# Side chain changes in a minibinder for MraZ

The target is the transcriptional regulator MraZ from Actinomycetota.

Target sequence: MFYGEYEHTVDDKNRLTLPVRFRTLLAGGVVLARGIEKNIDVYPRESWDANVARIAELDSLTREAREMKRFVFAGATVAELDKQGRVLVPPHLATHAGLAKDVVLAGVHDRIEIWDSSEWTTHLNAIEGSAGDVAERLADRRS

Starting binder: SKKMMEEILELMDELLKMFKNIGSPNYEKLKKIQEEFEEEAEKSGKIDKKLVEKFLKKAAYAIFYAMMSGIDISKEEVEKILELMEKIRDLLDQ

Predicted starting complex, target first:
């Protein structure tokens, strides 16, 4: 579905060109939403409801359920790609992700994640460290 | 109070069991925070509200992650986790 890392920049009008290979999958439009980490999630519009259904179906009896619904739905933005394959990055999502000019687009199967380039480097360094620890334990059969 | 601390620890343990049962990748971080809470409570004799809030924040992250990542968790399990978190918060507000 979506895979690979792509380095790119946000232009002076807060637009971001998506990789050509992703554009066919996004021809029906996109939803941009807050990622749970310091990132922006980008979903195909047609799959958005399925990806958030569990949260949408929560009753709102607890504070935590209400906050989750606000996090997911209040920030979500429906958009379309322009003729040049660009999407406008809403300012509130750019703020959430701490975006500067340089970004990484990461395909993570059912969605694209937009990360600030330095945040992505920090995140990858943390993941690679954890992966090494896990691999050592599996290889040695120790924990 | 000592009774309130014990109730919070029991609720934290129940939450940890649920996160372990669903295979949450956040289980170990939650367990570490619970251990810090218990250790500080033994040293000071007081409930460290900051550690309880840290636990609740990580638990909120963990359940949100589970729902968004496709972990096999039922609506009933989600509602139970949220209910347990609310009970802990209610104890803090006494």
């Amino acid at each position: 579905m979506f895979y690979g890392e792509y380095e790119h920049t946000v232009d002076d009008k807060n637009r971001l060109t998506l990789p050509v290979r992703f554009r066919t999958l996004l021809a029906g439009g996109v939803v941009l939403a807050r990622g749970i980490e310091k990132n922006i999630d980008v979903y195909p519009r047609e799959s958005w409801d399925a990806n958030v259904a569990r949260i949408a179906e929560l009753d709102s009896l607890t504070r935590e359920a209400r906050e989750m619904k606000r996090f997911v739905f209040a920030g979500a933005t429906v958009a379309e790609l322009d003729k040049q394959g660009r999407v406008l990055v809403p300012p509130h999502l750019a703020t959430h992700a701490g975006l500067a000019k340089d970004v990484v687009l990461a395909g993570v199967h059912d969605r694209i994640e937009i990360w600030d380039s330095s945040e992505w480097t920090t995140h990858l360094n943390a993941i690679e460290g954890s992966a090494g620890d896990v691999a050592e334990r599996l290889a040695d059969r120790r924990s | 109070s000592k009774k309130m601390m014990e109730e919070i620890l029991e609720l934290m343990d129940e939450l940890l069991k649920m996160f372990k049962n669903i295979g949450s990748p956040n289980y170990e971080k939650l367990k570490k925070i619970q251990e810090e809470f218990e250790e500080e409570a033994e040293k000071s004799g007081k409930i460290d509200k900051k550690l309880v809030e840290k636990f609740l924040k990580k638990a909120a992250y963990a359940i949100f992650y589970a729902m968004m990542s496709g972990i096999d968790i039922s609506k009933e399990e989600v509602e139970k986790i949220l209910e347990l978190m609310e009970k802990i918060r209610d104890l803090l507000d006494q």

All structures and binding outcomes here are computed predictions, and none has been measured.

## F64Y and Y65H

Q: On binder helix 3, Phe64 rests against target Ile55, Met68 and Val72, while Tyr65 grazes target Ile36. True or false: F64Y with Y65H weakens predicted binding.

A: False; it holds about level, and the starting binder remains the working design. Tyr64 keeps target Ile55 and Val72, perhaps enough to offset losing Met68. His65 just reaches target Arg111.

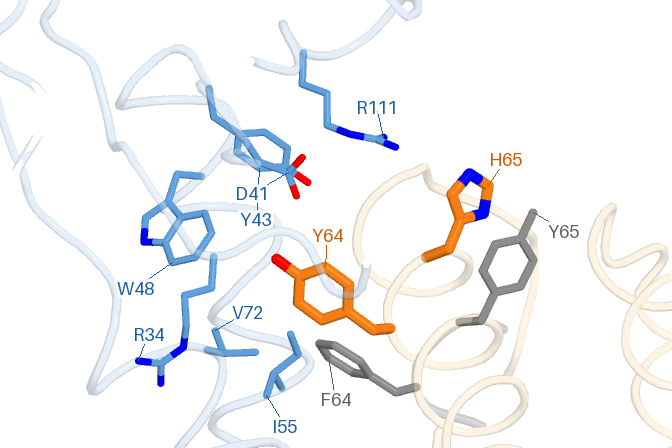
F64Y and Y65H, with old side chains gray, new ones orange, and target residues including Ile55, Val72 and Arg111 blue. In every panel, a dashed line is a polar contact in that particular model; the description keeps to bonds found in a majority of the models.

## Y65L and E86S

Q: Binder Tyr65 grazes target Ile36, and Glu86, on helix 4, brushes target Thr62 and Arg63. Y65L with E86S: gain, loss or wash?

A: A predicted wash, so neither is kept. Leu65 leans on target Arg111 and Ser86 stays marginal. New contacts from neighboring binder residues bring no evident benefit.

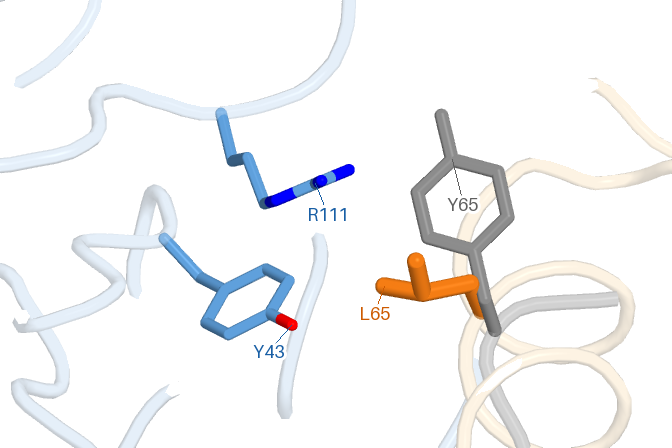
Y65L near target Tyr43 and Arg111, with the old binder overlaid on the new pose.

## I63V and E83R

Q: Binder Ile63 skims target Met68, and Glu83 has no stable partner. True or false: I63V with E83R strengthens binding.

A: False; predicted binding is essentially unchanged, and neither is kept. Neither new residue holds a target contact, so probably little is at stake.

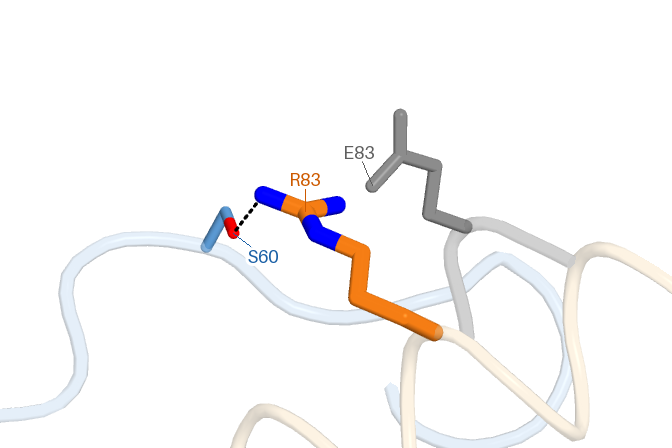
E83R near target Ser60.

## F64Y, M68I and L82T

Q: Binder Phe64 and Met68 share target Ile55, while Leu82 sits against target Thr62, Ala65 and Met68. Are F64Y, M68I and L82T together harmful or helpful?

A: Harmful, by prediction, and all are dropped. The binder cannot be placed reliably. Since F64Y is tolerated earlier, suspicion falls on isoleucine and threonine, whose branching near the backbone can fit poorly in helices.

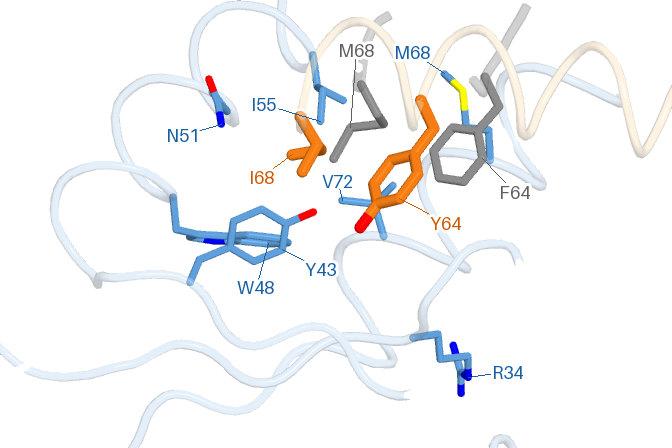
F64Y and M68I among target Ile55, Met68 and Val72.

## M85Y and E86W

Q: Binder Met85 lies against target Glu64, and Glu86 brushes target Thr62 and Arg63. Does M85Y with E86W gain affinity?

A: No, predicted affinity falls, and both are dropped. No dependable pose emerges; two bulky rings may crowd this face of helix 4.

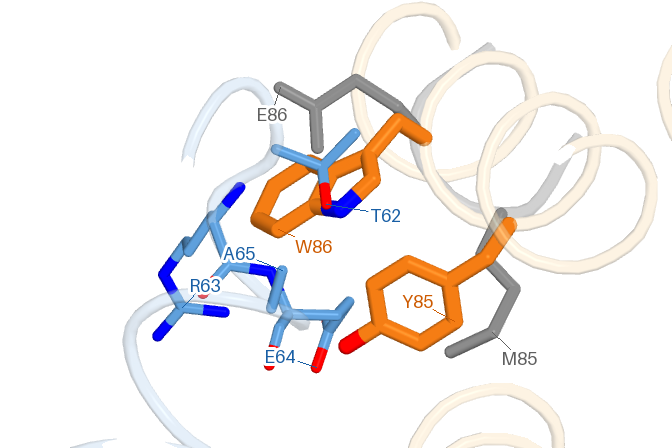
M85Y and E86W overlaid on the earlier pose, beside target Thr62, Arg63 and Glu64.

## A41L, A60F and E86D

Q: Binder Ala41, on helix 2, has no stable target contact. Ala60 skims target Glu64, and Glu86 brushes target Thr62 and Arg63. What do A41L, A60F and E86D do to binding?

A: They strengthen predicted binding, and this becomes the working design. Phe60 covers target Glu67 and Met68, while binder Asp86 and Asp90 form salt bridges with target Arg63. Leu41 stays unengaged. Added packing and charge pairing are both plausible causes.

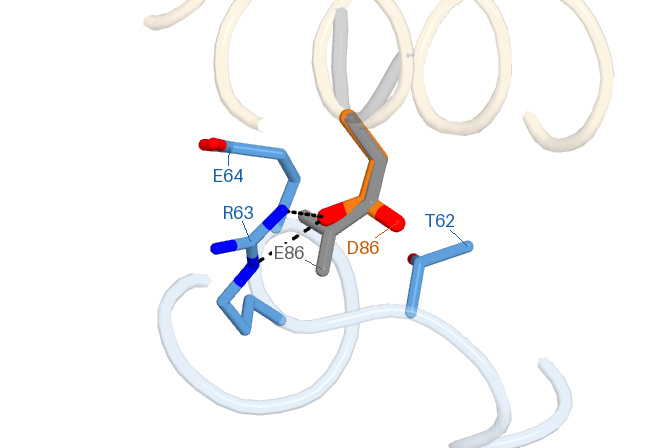
E86D beside target Thr62, Arg63 and Glu64, with the old binder overlaid on the new pose.

## Y61M and S69Y

Q: Binder Tyr61 rests on target Ile36, and loop residue Ser69 grazes target Asp110. True or false: Y61M with S69Y binds less well than the working design.

A: False; it is predicted to bind about as well, and is not kept. Met61 meets target Ile36 and Phe71. Tyr69 reaches target Ile36 and Arg111 and hydrogen bonds to Asp41. Why these additions bring no gain is unclear.

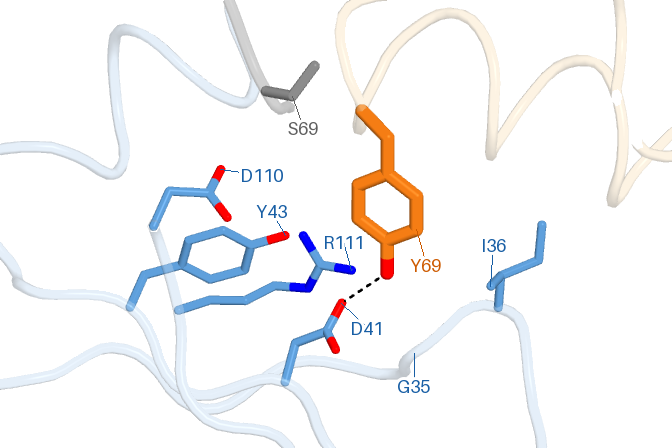
S69Y near target Ile36, Asp41 and Arg111.

## Y65F and L82V

Q: Binder Tyr65 now lies against target Ile36 and Arg111, hydrogen bonding to Asp41 and the Ile36 backbone. Binder Leu82 contacts target Glu64 and Ala65. Y65F with L82V: gain, loss or wash?

A: A predicted loss, so both are dropped. Phe65 lacks the hydroxyl for those bonds. Val82 keeps its partners, but binder Glu79 loses its bond to the target Asp59 backbone. Either change could be responsible.

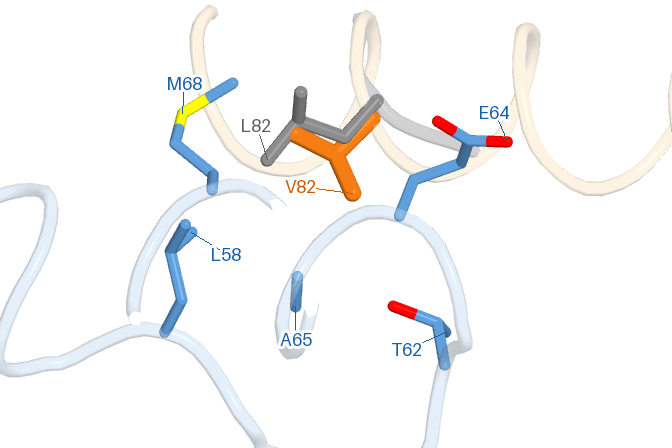
L82V among target Leu58, Glu64 and Ala65.

## M67L, D86S and D90E

Q: Binder Met67 touches target Ile55 and Met68, while Asp86 and Asp90 pair with target Arg63. True or false: M67L, D86S and D90E strengthen binding.

A: False; predicted binding holds level, and none is kept. Leu67 settles against target Arg54 and Ile55, and both salt bridges vanish. Either those bridges matter little or the leucine compensates.

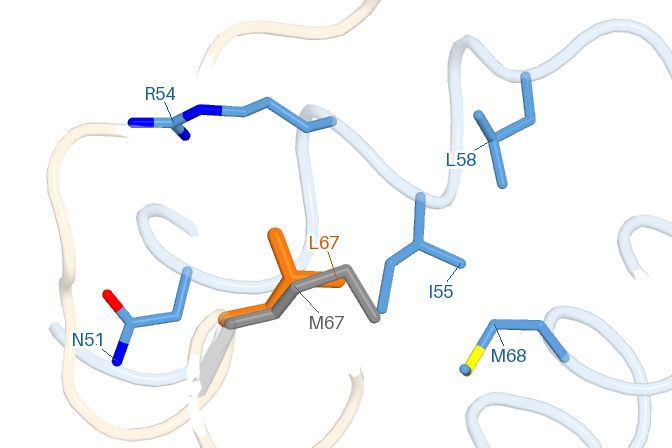
M67L beside target Arg54, Ile55 and Met68.

## M68L and K75R

Q: Binder Met68 nestles among target Tyr43, Trp48, Asn51, Val52 and Ile55, and binder Lys75 skims target Glu57. Is M68L with K75R harmful or helpful?

A: Harmful in the prediction, so both are dropped. Arg75 engages target Glu57, but Leu68 loses target Tyr43 and Val52. Methionine's longer, flexible chain probably fills this pocket better.

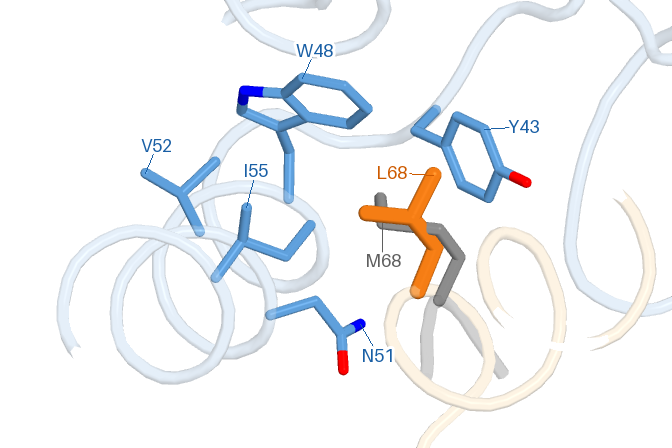
M68L among target Tyr43, Trp48, Asn51, Val52 and Ile55.

## E83D and D86L

Q: Binder Glu83 grazes target Thr62, and Asp86 pairs with target Arg63. Does E83D with D86L gain affinity?

A: No, predicted affinity falls, and neither is kept. Asp83 disengages, and Leu86 lies against target Thr62, Arg63 and Glu64 without a salt bridge. With serine tolerated earlier, the trouble may be a greasy side chain in polar surroundings.

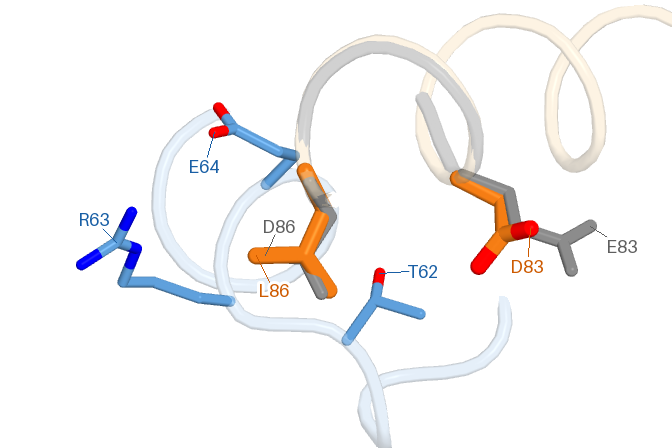
E83D and D86L near target Thr62, Arg63 and Glu64.

## L56V, Y65K and S69N

Q: Binder Leu56 has no stable partner, Tyr65 bonds to target Ile36 and Asp41, and Ser69 grazes target Asp110. What do L56V, Y65K and S69N do?

A: Nothing notable; predicted binding holds steady, and none is kept. Lys65 retains target Ile36 and pairs with Glu37, possibly replacing the lost hydrogen bonds. Val56 and Asn69 make little or no contact.

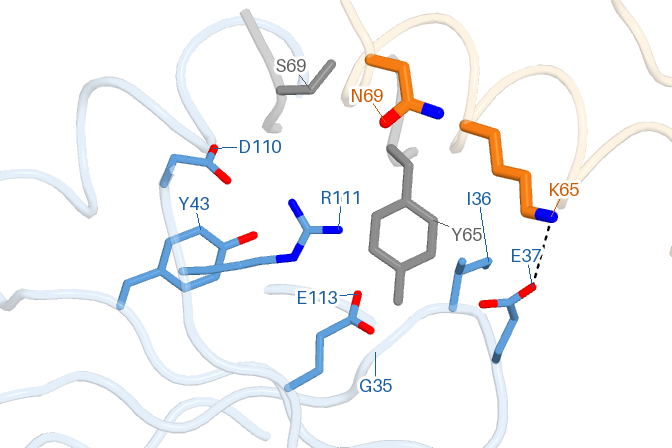
Y65K and S69N near target Ile36, Glu37 and Asp110.

## F64L and M67L

Q: Binder Phe64 contacts target Ile36, Met68 and Val72, while Met67 touches target Ile55 and Met68. True or false: F64L with M67L binds less well.

A: False; predicted binding improves, and both join the working design. Leu64 trades target Val72 for Phe71, which binder Tyr61 also reaches, and Leu67 meets target Arg54 and Ile55. The leucines may seat helix 3 more snugly, though neither is tested alone.

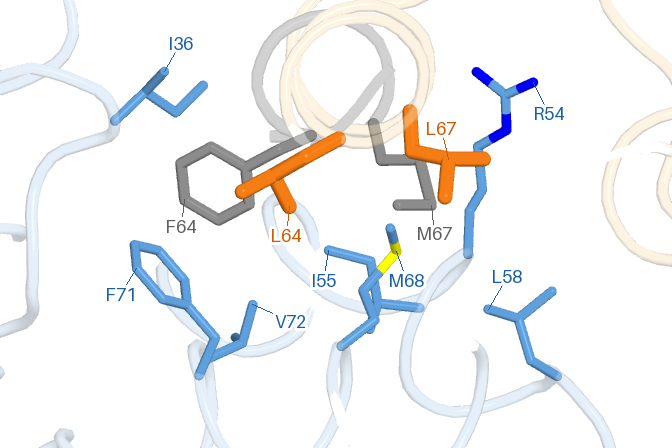
F64L and M67L among target Ile36, Arg54, Ile55, Met68 and Phe71.

## L64F, L82V and D90R

Q: Binder Leu64 sits against target Ile36, Met68 and Phe71, and Leu82 against target Glu64 and Ala65. Binder Asp90 pairs with target Arg63. L64F, L82V and D90R: gain, loss or wash?

A: A large predicted loss, and all are dropped. The binder shifts, putting Phe64 against target Trp48 and Val72. Val82 gains neighbors, but Arg90 has no stable partner. Ring bulk, valine's shape and repulsion from target Arg63 could all contribute.

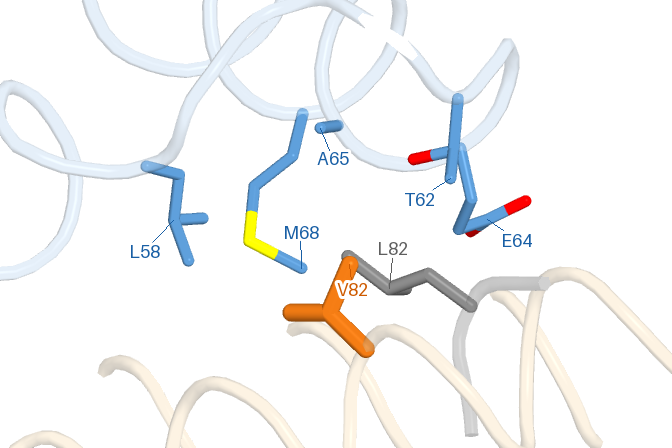
L82V beside target Leu58, Glu64, Ala65 and Met68.

## L67Y and E83L

Q: Binder Leu67 rests on target Arg54 and Ile55, and Glu83 grazes target Thr62. True or false: L67Y with E83L strengthens binding.

A: False; predicted binding weakens, and neither is kept. Tyr67 adds hydrogen bonding with target Arg54 and contact with Leu58, while Leu83 leans on target Thr62. These contacts do not explain the decline.

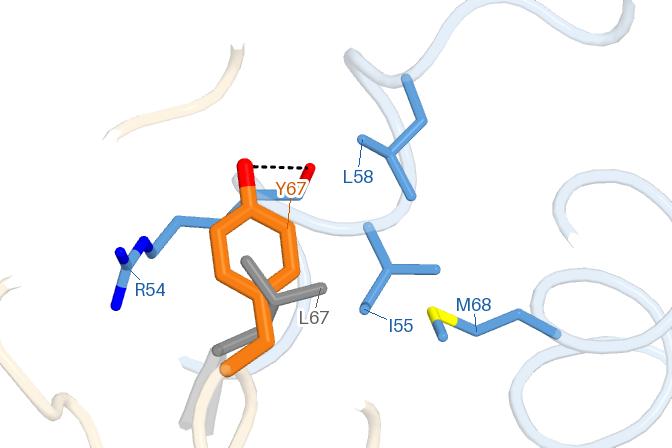
L67Y near target Arg54, Ile55 and Leu58.

## I63L and V78A

Q: Binder Ile63 lies against target Met68, and Val78, on helix 4, against target Leu58. Is I63L with V78A harmful or helpful?

A: Helpful, by prediction, and both join the working design. Leu63 keeps target Met68, while Ala78 only skims target Leu58. The backbones of binder Ala66 and Leu67 gain hydrogen bonds to target Arg54, and binder Leu64 reaches target Ile55, suggesting a closer fit.

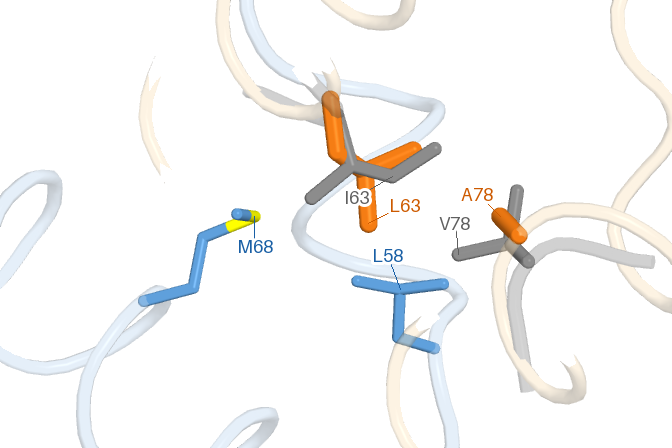
I63L and V78A beside target Leu58 and Met68.

## What MraZ wants from a binder

The best design carries A41L, A60F, I63L, F64L, M67L, V78A and E86D. Its predicted binding is far better than the starting binder's, with a confidently modelled interface.

Final binder: SKKMMEEILELMDELLKMFKNIGSPNYEKLKKIQEEFEEELEKSGKIDKKLVEKFLKKAFYALLYALMSGIDISKEEAEKILELMDKIRDLLDQ

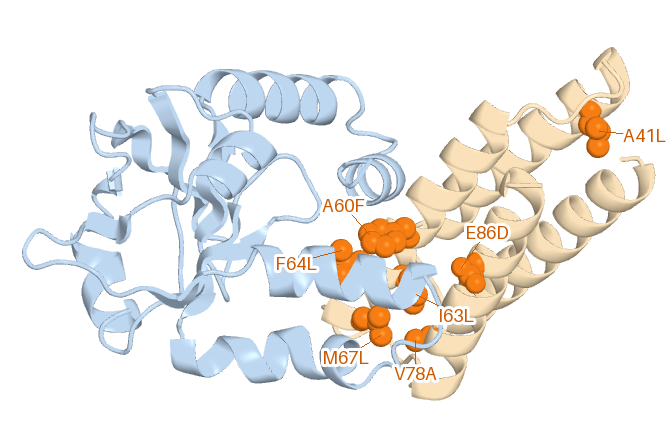
The final complex, with the target pale blue, the binder pale orange and side chains that differ from the start as orange spheres.

The predictions favor a hydrophobic face on binder helix 3: phenylalanine at 60, leucines at 63, 64 and 67, and flexible methionine at 68. With Tyr61, these cover target Ile36, Ile55, Met68 and Phe71. The backbone at the end of this helix and in the following loop holds target Arg54.

On helix 4, they favor a small residue at 78, tested only alongside I63L, and leucine at 82 against target Leu58, Glu64 and Ala65. Binder Asp86, Asp90 and Asp93 pair with target Arg63, and binder Arg89 with target Glu64, though not every salt bridge appears essential.

The predictions disfavor variants with valine or threonine at binder position 82, branched replacements at 68, tyrosine at 67 or 85, large hydrophobic residues at 86, or arginine at 90. Each comes bundled with other changes, so individual blame is uncertain. Overall, they favor side chains that fit the local shape and polarity over those that merely touch more of MraZ.